Side-chain changes in a minibinder against the ribosomal silencing factor RsfS

The target was RsfS from Actinomycetes: MAVSDTVLSAVHVAAKAAADKLSEDIVAIDVSSRLPFADAFLLASADTDRQVKAVVSAVEDELREAGFSVQRREGLEAATWVAVEADGLMVHVFQPEERHYYGLERLWKDCPRIDISADIQTAPAAVTA

The starting binder: PIYILIEKLKEIRERLSDENFIRIKRLGKEKAKEKGLSPSAFFMDVLLEYPDNPDKILEFLEQ

Predicted starting complex, target first:
């Protein structure tokens, strides 16, 4: 069982959006063989509730622009851990203390990581135009 | 909360054959769409009804 090209595209879109908003510790995990409701997780950290909300908004906007459906969102009011569900991808944006407490990465330590290194590189190369 | 959903379904996954997991995943996606729910919302509802019974979950989805 493997993540489809469509879900991989969503992962790349979301990872770039999270990186552009300066979230940290961005990790993508293939959970398709472990969870029935999702194929991939994307984890990201942001220091404040305001930054968490900004990251979530950017991720949702870029996913919608790329043609993905944002189906569900949880935790936005407190913004210590927000989960966004879109077409087999679930994006988790945490404040660091909440991320450490729940330790989601340890639950999936045996799951494949999805390579997002190209998406999370520092500022894009020079933009011509 | 999403953590409880993740934790419970991870435990249930360990009690399922690969074949039955694939069936639950496919049927759950289809049923969620039919009901107008996201997959995570659908499985929250399923766990409320069948909190610790993978065989009952599969039986429910297959009808």
């Amino acid at each position: 069982m493997a993540v489809s090209d469509t879900v991989l595209s969503a992962v790349h879109v979301a990872a770039k959006a999270a990186a552009d908003k300066l979230s940290e510790d961005i990790v993508a995990i293939d959970v398709s063989s472990r969870l029935p409701f999702a194929d991939a997780f994307l984890l990201a950290s942001a220091d404040t509730d305001r930054q968490v909300k900004a990251v979530v908004s950017a991720v949702e906007d870029e996913l919608r622009e790329a043609g993905f459906s944002v189906q569900r969102r949880e935790g936005l009011e407190a913004a210590t851990w927000v989960a966004v569900e879109a077409d087999g991808l679930m994006v988790h944006v945490f404040q660091p203390e909440e991320r450490h407490y729940y330790g989601l990465e340890r639950l999936w330590k045996d799951c494949p990581r999805i390579d997002i290194s190209a998406d999370i590189q520092t500022a894009p190369a020079a933009v011509t135009a | 909360p999403i953590y409880i959903l993740i934790e419970k379904l991870k435990e249930i996954r360990e009690r399922l054959s690969d074949e039955n997991f694939i069936r639950i995943k496919r049927l759950g996606k289809e049923k969620a769409k039919e009901k107008g729910l996201s997959p995570s919302a659908f499985f929250m509802d399923v766990l409320l009804e069948y909190p610790d019974n993978p065989d009952k979950i599969l039986e429910f989805l297959e009808q």

All structures and binding effects described here were predicted by computation, not measured in a laboratory.

1. In silico, the F21L/K25H mutant's affinity declined sharply relative to the parent (the best design so far, here the starting binder). In the parent's second helix, F21 lay against target S33 to P36, while K25 hydrogen-bonded to the target backbone at S32, L35 and A38 and paired with D39. The mutant had no reliable pose; its shorter side chains may have failed to reach this loop.

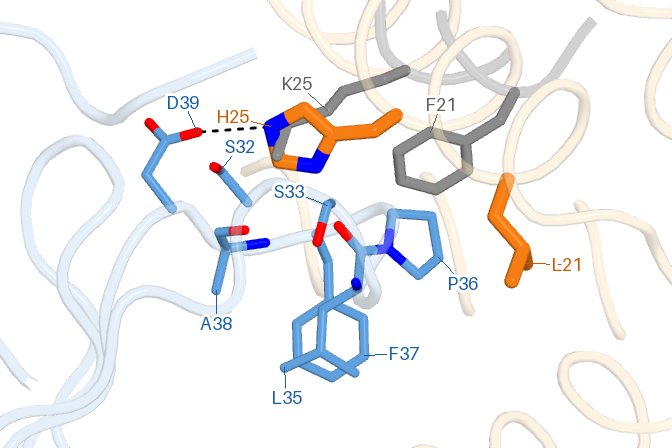
Binder changes F21L and K25H beside target S32, S33 and L35 to D39, with old side chains gray, new ones orange and target residues blue. Throughout, dashed lines are the polar contacts of just the one model drawn; the discussion ignores those that don't recur across predictions.

2. Y3M, P39R and F43L, when placed in the parent, shifted predicted binding very unfavorably. In the first helix, M3 kept target W81 but left Y102 and L104 for E74, V82 and A83. In the third, R39 paired with target D39, and L43 retained P36 and F37. Binder I2, L5 and I6 each lost an aromatic partner, suggesting a poorly seated first helix.

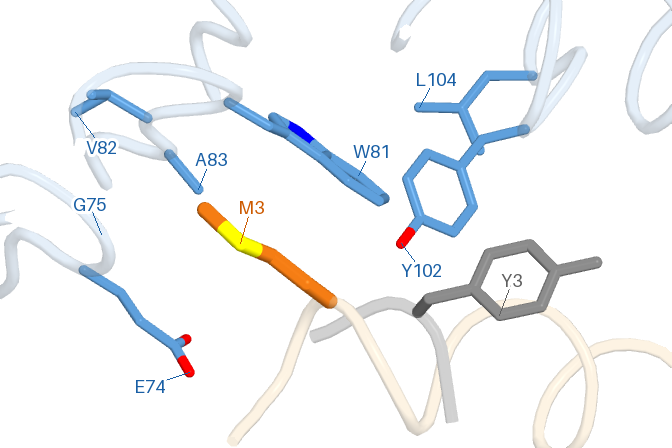
Y3M among target E74, W81, V82, A83, Y102 and L104.

3. With Y3L and K25Y introduced, the computed verdict for binding was severe impairment. No dependable pose emerged. Leucine removed the ring that had met target W81, Y102 and L104, and tyrosine could not supply lysine's charge to target D39; either loss may have mattered.

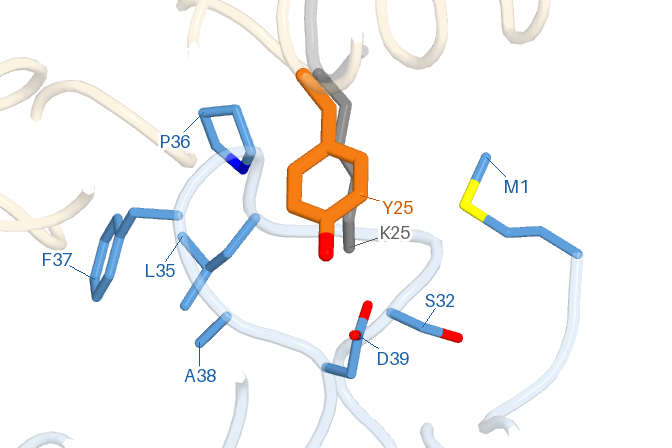
K25Y, laid onto the parent's pose, near target S32 and L35 to D39.

4. Through L5F, I6L and F21L the binder was modified, and its predicted affinity fell steeply. Binder L5 had touched target F37, I6 had rested on F41 and W108, and F21 had covered the loop. Although all three remained hydrophobic, the pose became uncertain, hinting that shape mattered too.

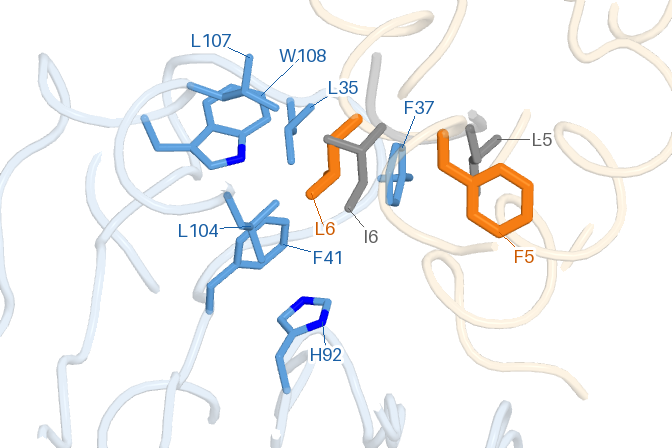
L5F and I6L near target F37, F41, L104 and W108.

5. Due to P39W and S40T, the modelled interaction was badly undermined. W39 spread from target F37 to A38, D39, D87 and G88. T40, however, exchanged serine's hydrogen bonds to target R72 and E85 for one to the F37 backbone, and binder I2 lost E74. The broader contact apparently did not compensate.

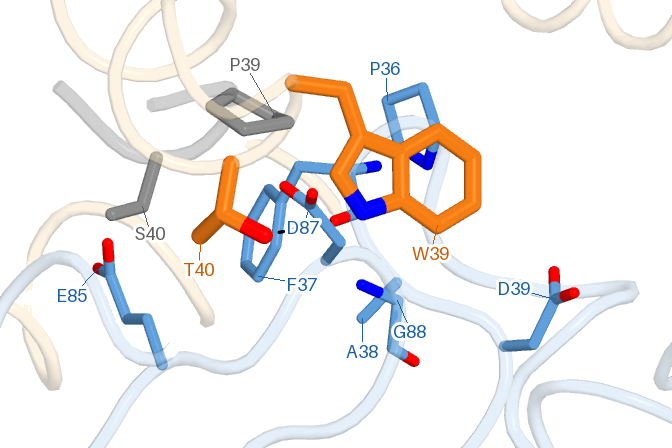
P39W and S40T near target F37, A38, D39, E85, D87 and G88.

6. In silico, the P1K/F21Q mutant's affinity dropped far below the parent's. Binder P1 had only grazed target E74, whereas F21 had lain along S33 to P36. With no trustworthy pose to inspect, replacing that ring with a polar amide seemed the likelier cause.

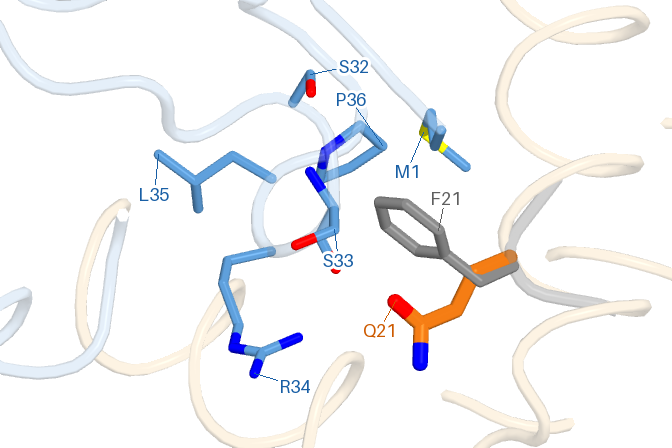
F21Q, laid onto the parent's pose, beside target S32 to P36.

7. K29Y and S40Y, placed in the parent, shifted predicted binding unfavorably. Binder K29 had scarcely reached target D39; Y29 met F37 and hydrogen-bonded to its backbone. Y40 bonded to target E74 but lost serine's side-chain bonds to R72 and E85, while binder I2 lost its backbone bond to E74. The ring may have been too large for this site.

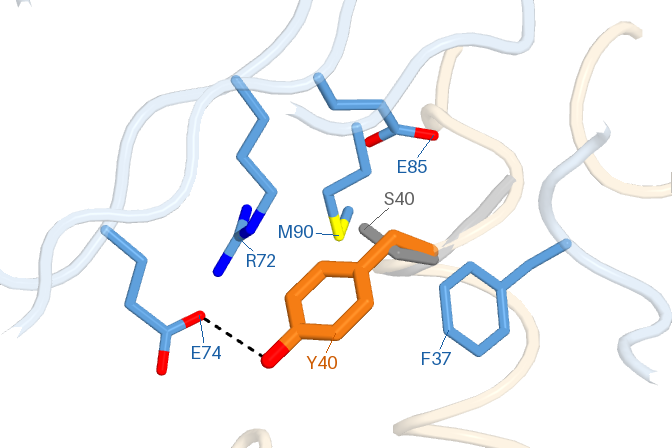
S40Y among target F37, R72, E74, E85 and M90.

8. With I2R and M44E introduced, the computed verdict was improvement, and the mutant became the parent. R2 gave up isoleucine's contacts with target F37 and M90 but reached A83, formed a salt bridge with E74 and bonded to the W81 backbone. E44 turned a plain contact with target R72 into a salt bridge, despite lying near E74. Binder Y3 also gained L107, and A41 gained R72. Complementing the target's exposed charges plausibly helped, though the two changes could not be separated.

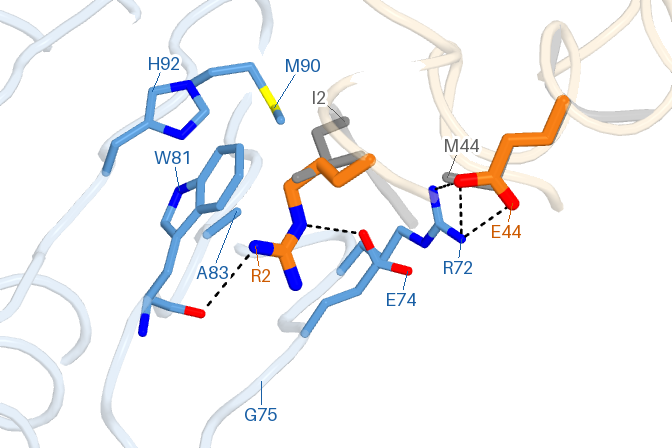
I2R and M44E near target R72, E74, W81, A83 and M90.

9. Through P1N and L9A the binder was modified, and its predicted affinity rose; both were carried forward. Neither residue at position 1 held the target steadily, and A9 touched target P36 and F37 as leucine had. The contacts did not explain the gain.

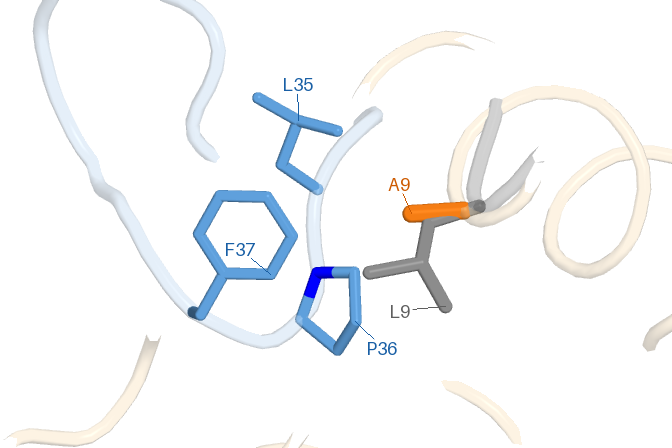
L9A beside target L35, P36 and F37.

10. Due to R2I and P39L, the modelled interaction was greatly weakened. I2 kept target W81 and A83 and reached M90, but lost E74 and the W81 backbone bond. L39 stayed on target F37 and added a backbone bond to E85. Binder Y3 and A41 lost their recently gained contacts. Losing proline's rigidity at the start of the third helix may have contributed.

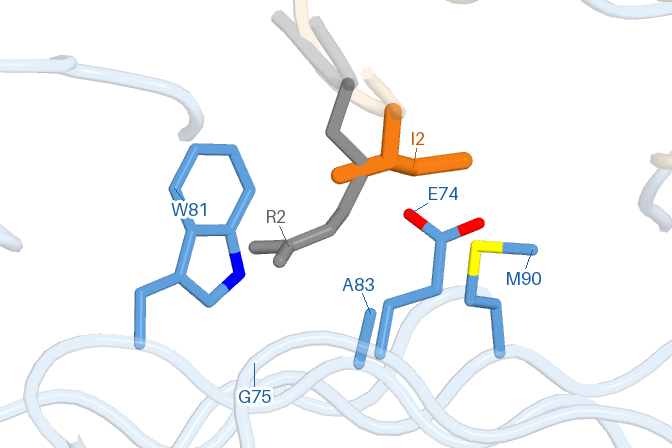
R2I near target E74, W81, A83 and M90.

11. In silico, the R13E/E44R mutant's affinity declined markedly. Both formed new salt bridges, binder E13 with target R34 and binder R44 with target E74. Yet E13 lost the hydrogen bond to the target's S33 backbone, and R44 faced R72 with a like charge. The original partners were seemingly worth more.

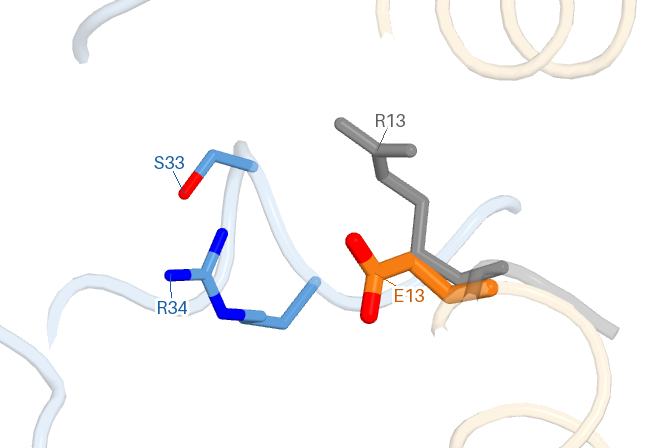
R13E beside target S33 and R34.

12. K10E, L48K and F60Y, placed in the parent, shifted predicted binding favorably and were retained. K10 had rested on target L107 and W108; E10 left L107, hydrogen-bonded to W108 and formed a salt bridge with R34, as did binder E14. These gains perhaps outweighed binder R13's proximity to R34 and the loss of the R2 bridge to target E74, Y3's contact with L107 and A9's with P36. Positions 48 and 60 made no lasting target contact, though indirect effects remained possible.

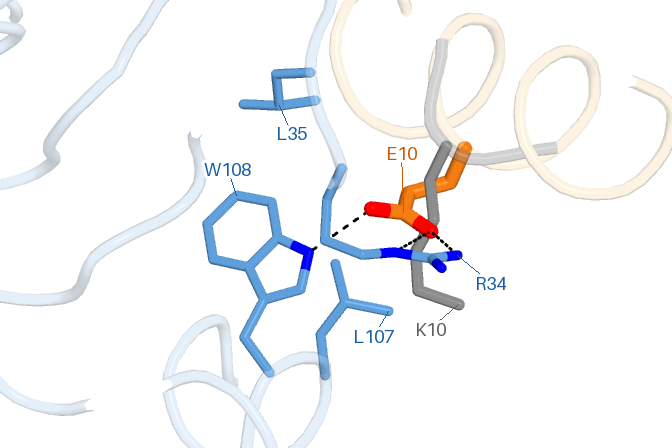
K10E near target R34, L107 and W108.

13. With Y3K, A9V and E44P introduced, the computed verdict was substantial impairment. K3 bonded to the target's Y102 backbone but lost L104 and approached the like-charged R106. V9 firmed up contact with target P36 and F37, while P44 abandoned R72. Binder L5 and I6 lost F37 and F41, as in the Y3M mutant, suggesting that tyrosine helped seat the first helix.

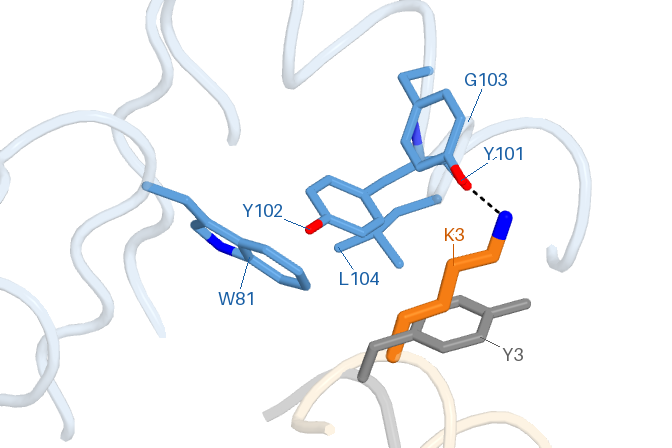
Y3K near target W81, Y102 and L104.

14. Through R2L, L5P and E14D the binder was modified, and its predicted affinity held about steady, so the parent was kept. L2 still met target E74, W81 and A83, without the backbone bond, and D14 preserved the bridge to R34. P5 only brushed target F37, but binder I6 reached it while leaving L104, and A9 regained P36. Neither R2 nor L5 therefore appeared indispensable.

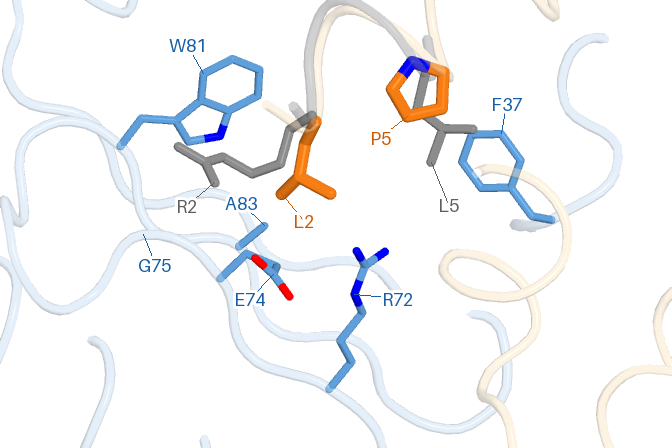
R2L and L5P near target F37, E74, W81 and A83.

15. Due to R13L and F43M, the modelled interaction was strongly undermined. L13 touched target R34 and P36 but could not bond to the S33 backbone, and M43 kept phenylalanine's partners, P36 and F37. Binder E10 loosened against target R34 and W108, and E14 lost its salt bridge. R13 may have anchored this region despite its charge.

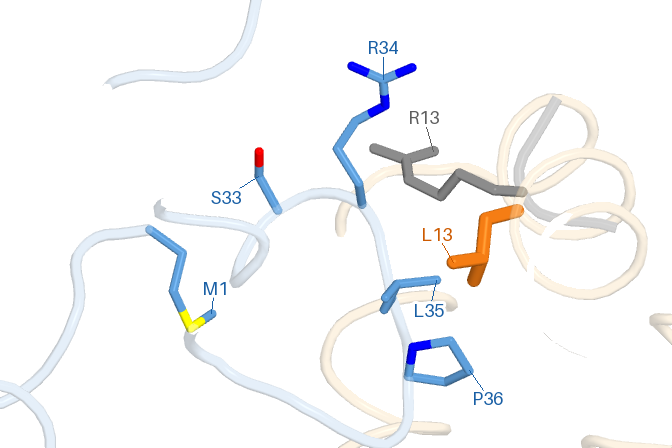
R13L beside target S33 to P36.

16. In silico, the F21V/A41L mutant's affinity fell well short of the parent's. Binder F21 had covered target M1 and S33 to P36, whereas V21 hardly reached S33. L41 met target R72 as alanine had, so the uncovered loop was the more probable cause.

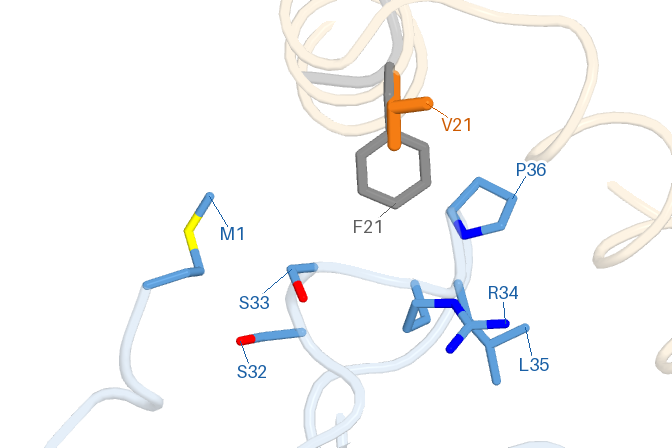
F21V beside target M1 and S32 to P36.

17. L5T and S40K, placed in the parent, shifted predicted binding unfavorably. T5 still touched target F37. K40 paired with target E74 but sacrificed serine's side-chain bonds to R72 and E85 and brought a positive charge near R72, probably a poor exchange.

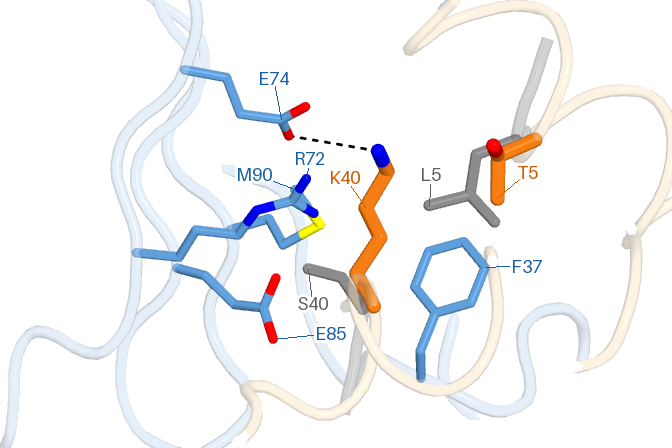
L5T and S40K near target F37, R72, E74, E85 and M90.

18. With E14L and E44P introduced, the computed verdict was heavy impairment. Neither new residue held the target, so the bridges to target R34 and R72 both vanished, and binder S40 lost F37. Proline may also have distorted the third helix.

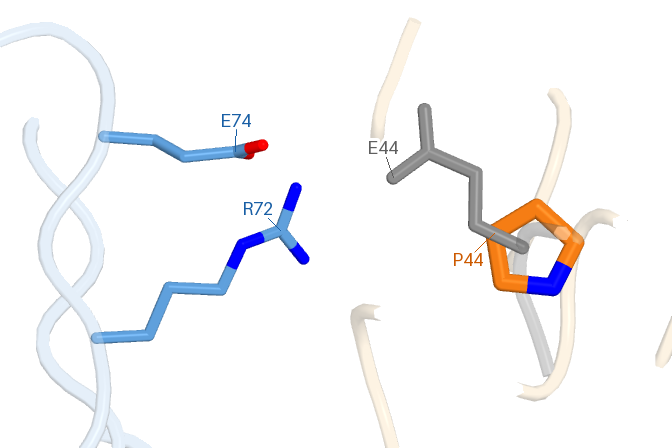
E44P near target R72 and E74.

The best design was mutant 12, carrying P1N, I2R, L9A, K10E, M44E, L48K and F60Y. It had a confidently modelled interface and was predicted to bind far better than the starting binder: NRYILIEKAEEIRERLSDENFIRIKRLGKEKAKEKGLSPSAFFEDVLKEYPDNPDKILEYLEQ

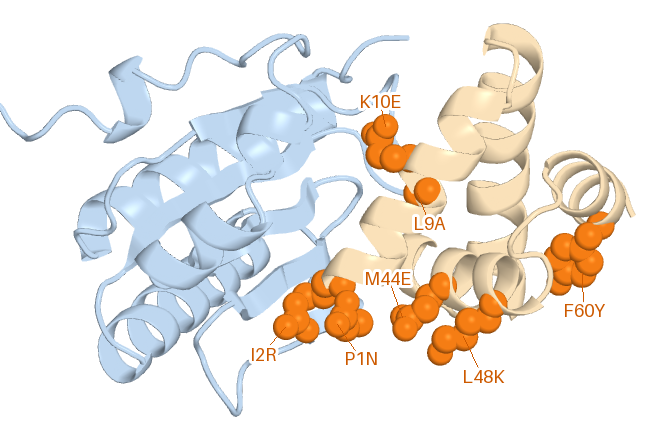
The final complex, with the target pale blue, the binder pale orange and side chains differing from the start as orange spheres.

Because changes always came in groups, the preferences at single positions remained inferences. The predictions favored gripping the target's S32 to D39 loop with an aromatic ring at binder position 21, a lysine at 25 for the backbone and D39, and an arginine at 13 for the S33 backbone. They favored binder Y3 and I6 on the hydrophobic surface of target W81, Y102, L104, F41 and W108, with binder P39 and F43 against F37. A small serine at binder position 40 suited target R72 and E85, and acids at 10, 14 and 44 complemented target R34 and R72. Positions 2 and 5 allowed some latitude, and alanine sufficed at 9. The predictions argued against removing the rings at 3, 21 and 43, replacing K25 or P39, enlarging S40, dropping the acid at 44, or trading established hydrogen bonds for extra bulk or a new salt bridge.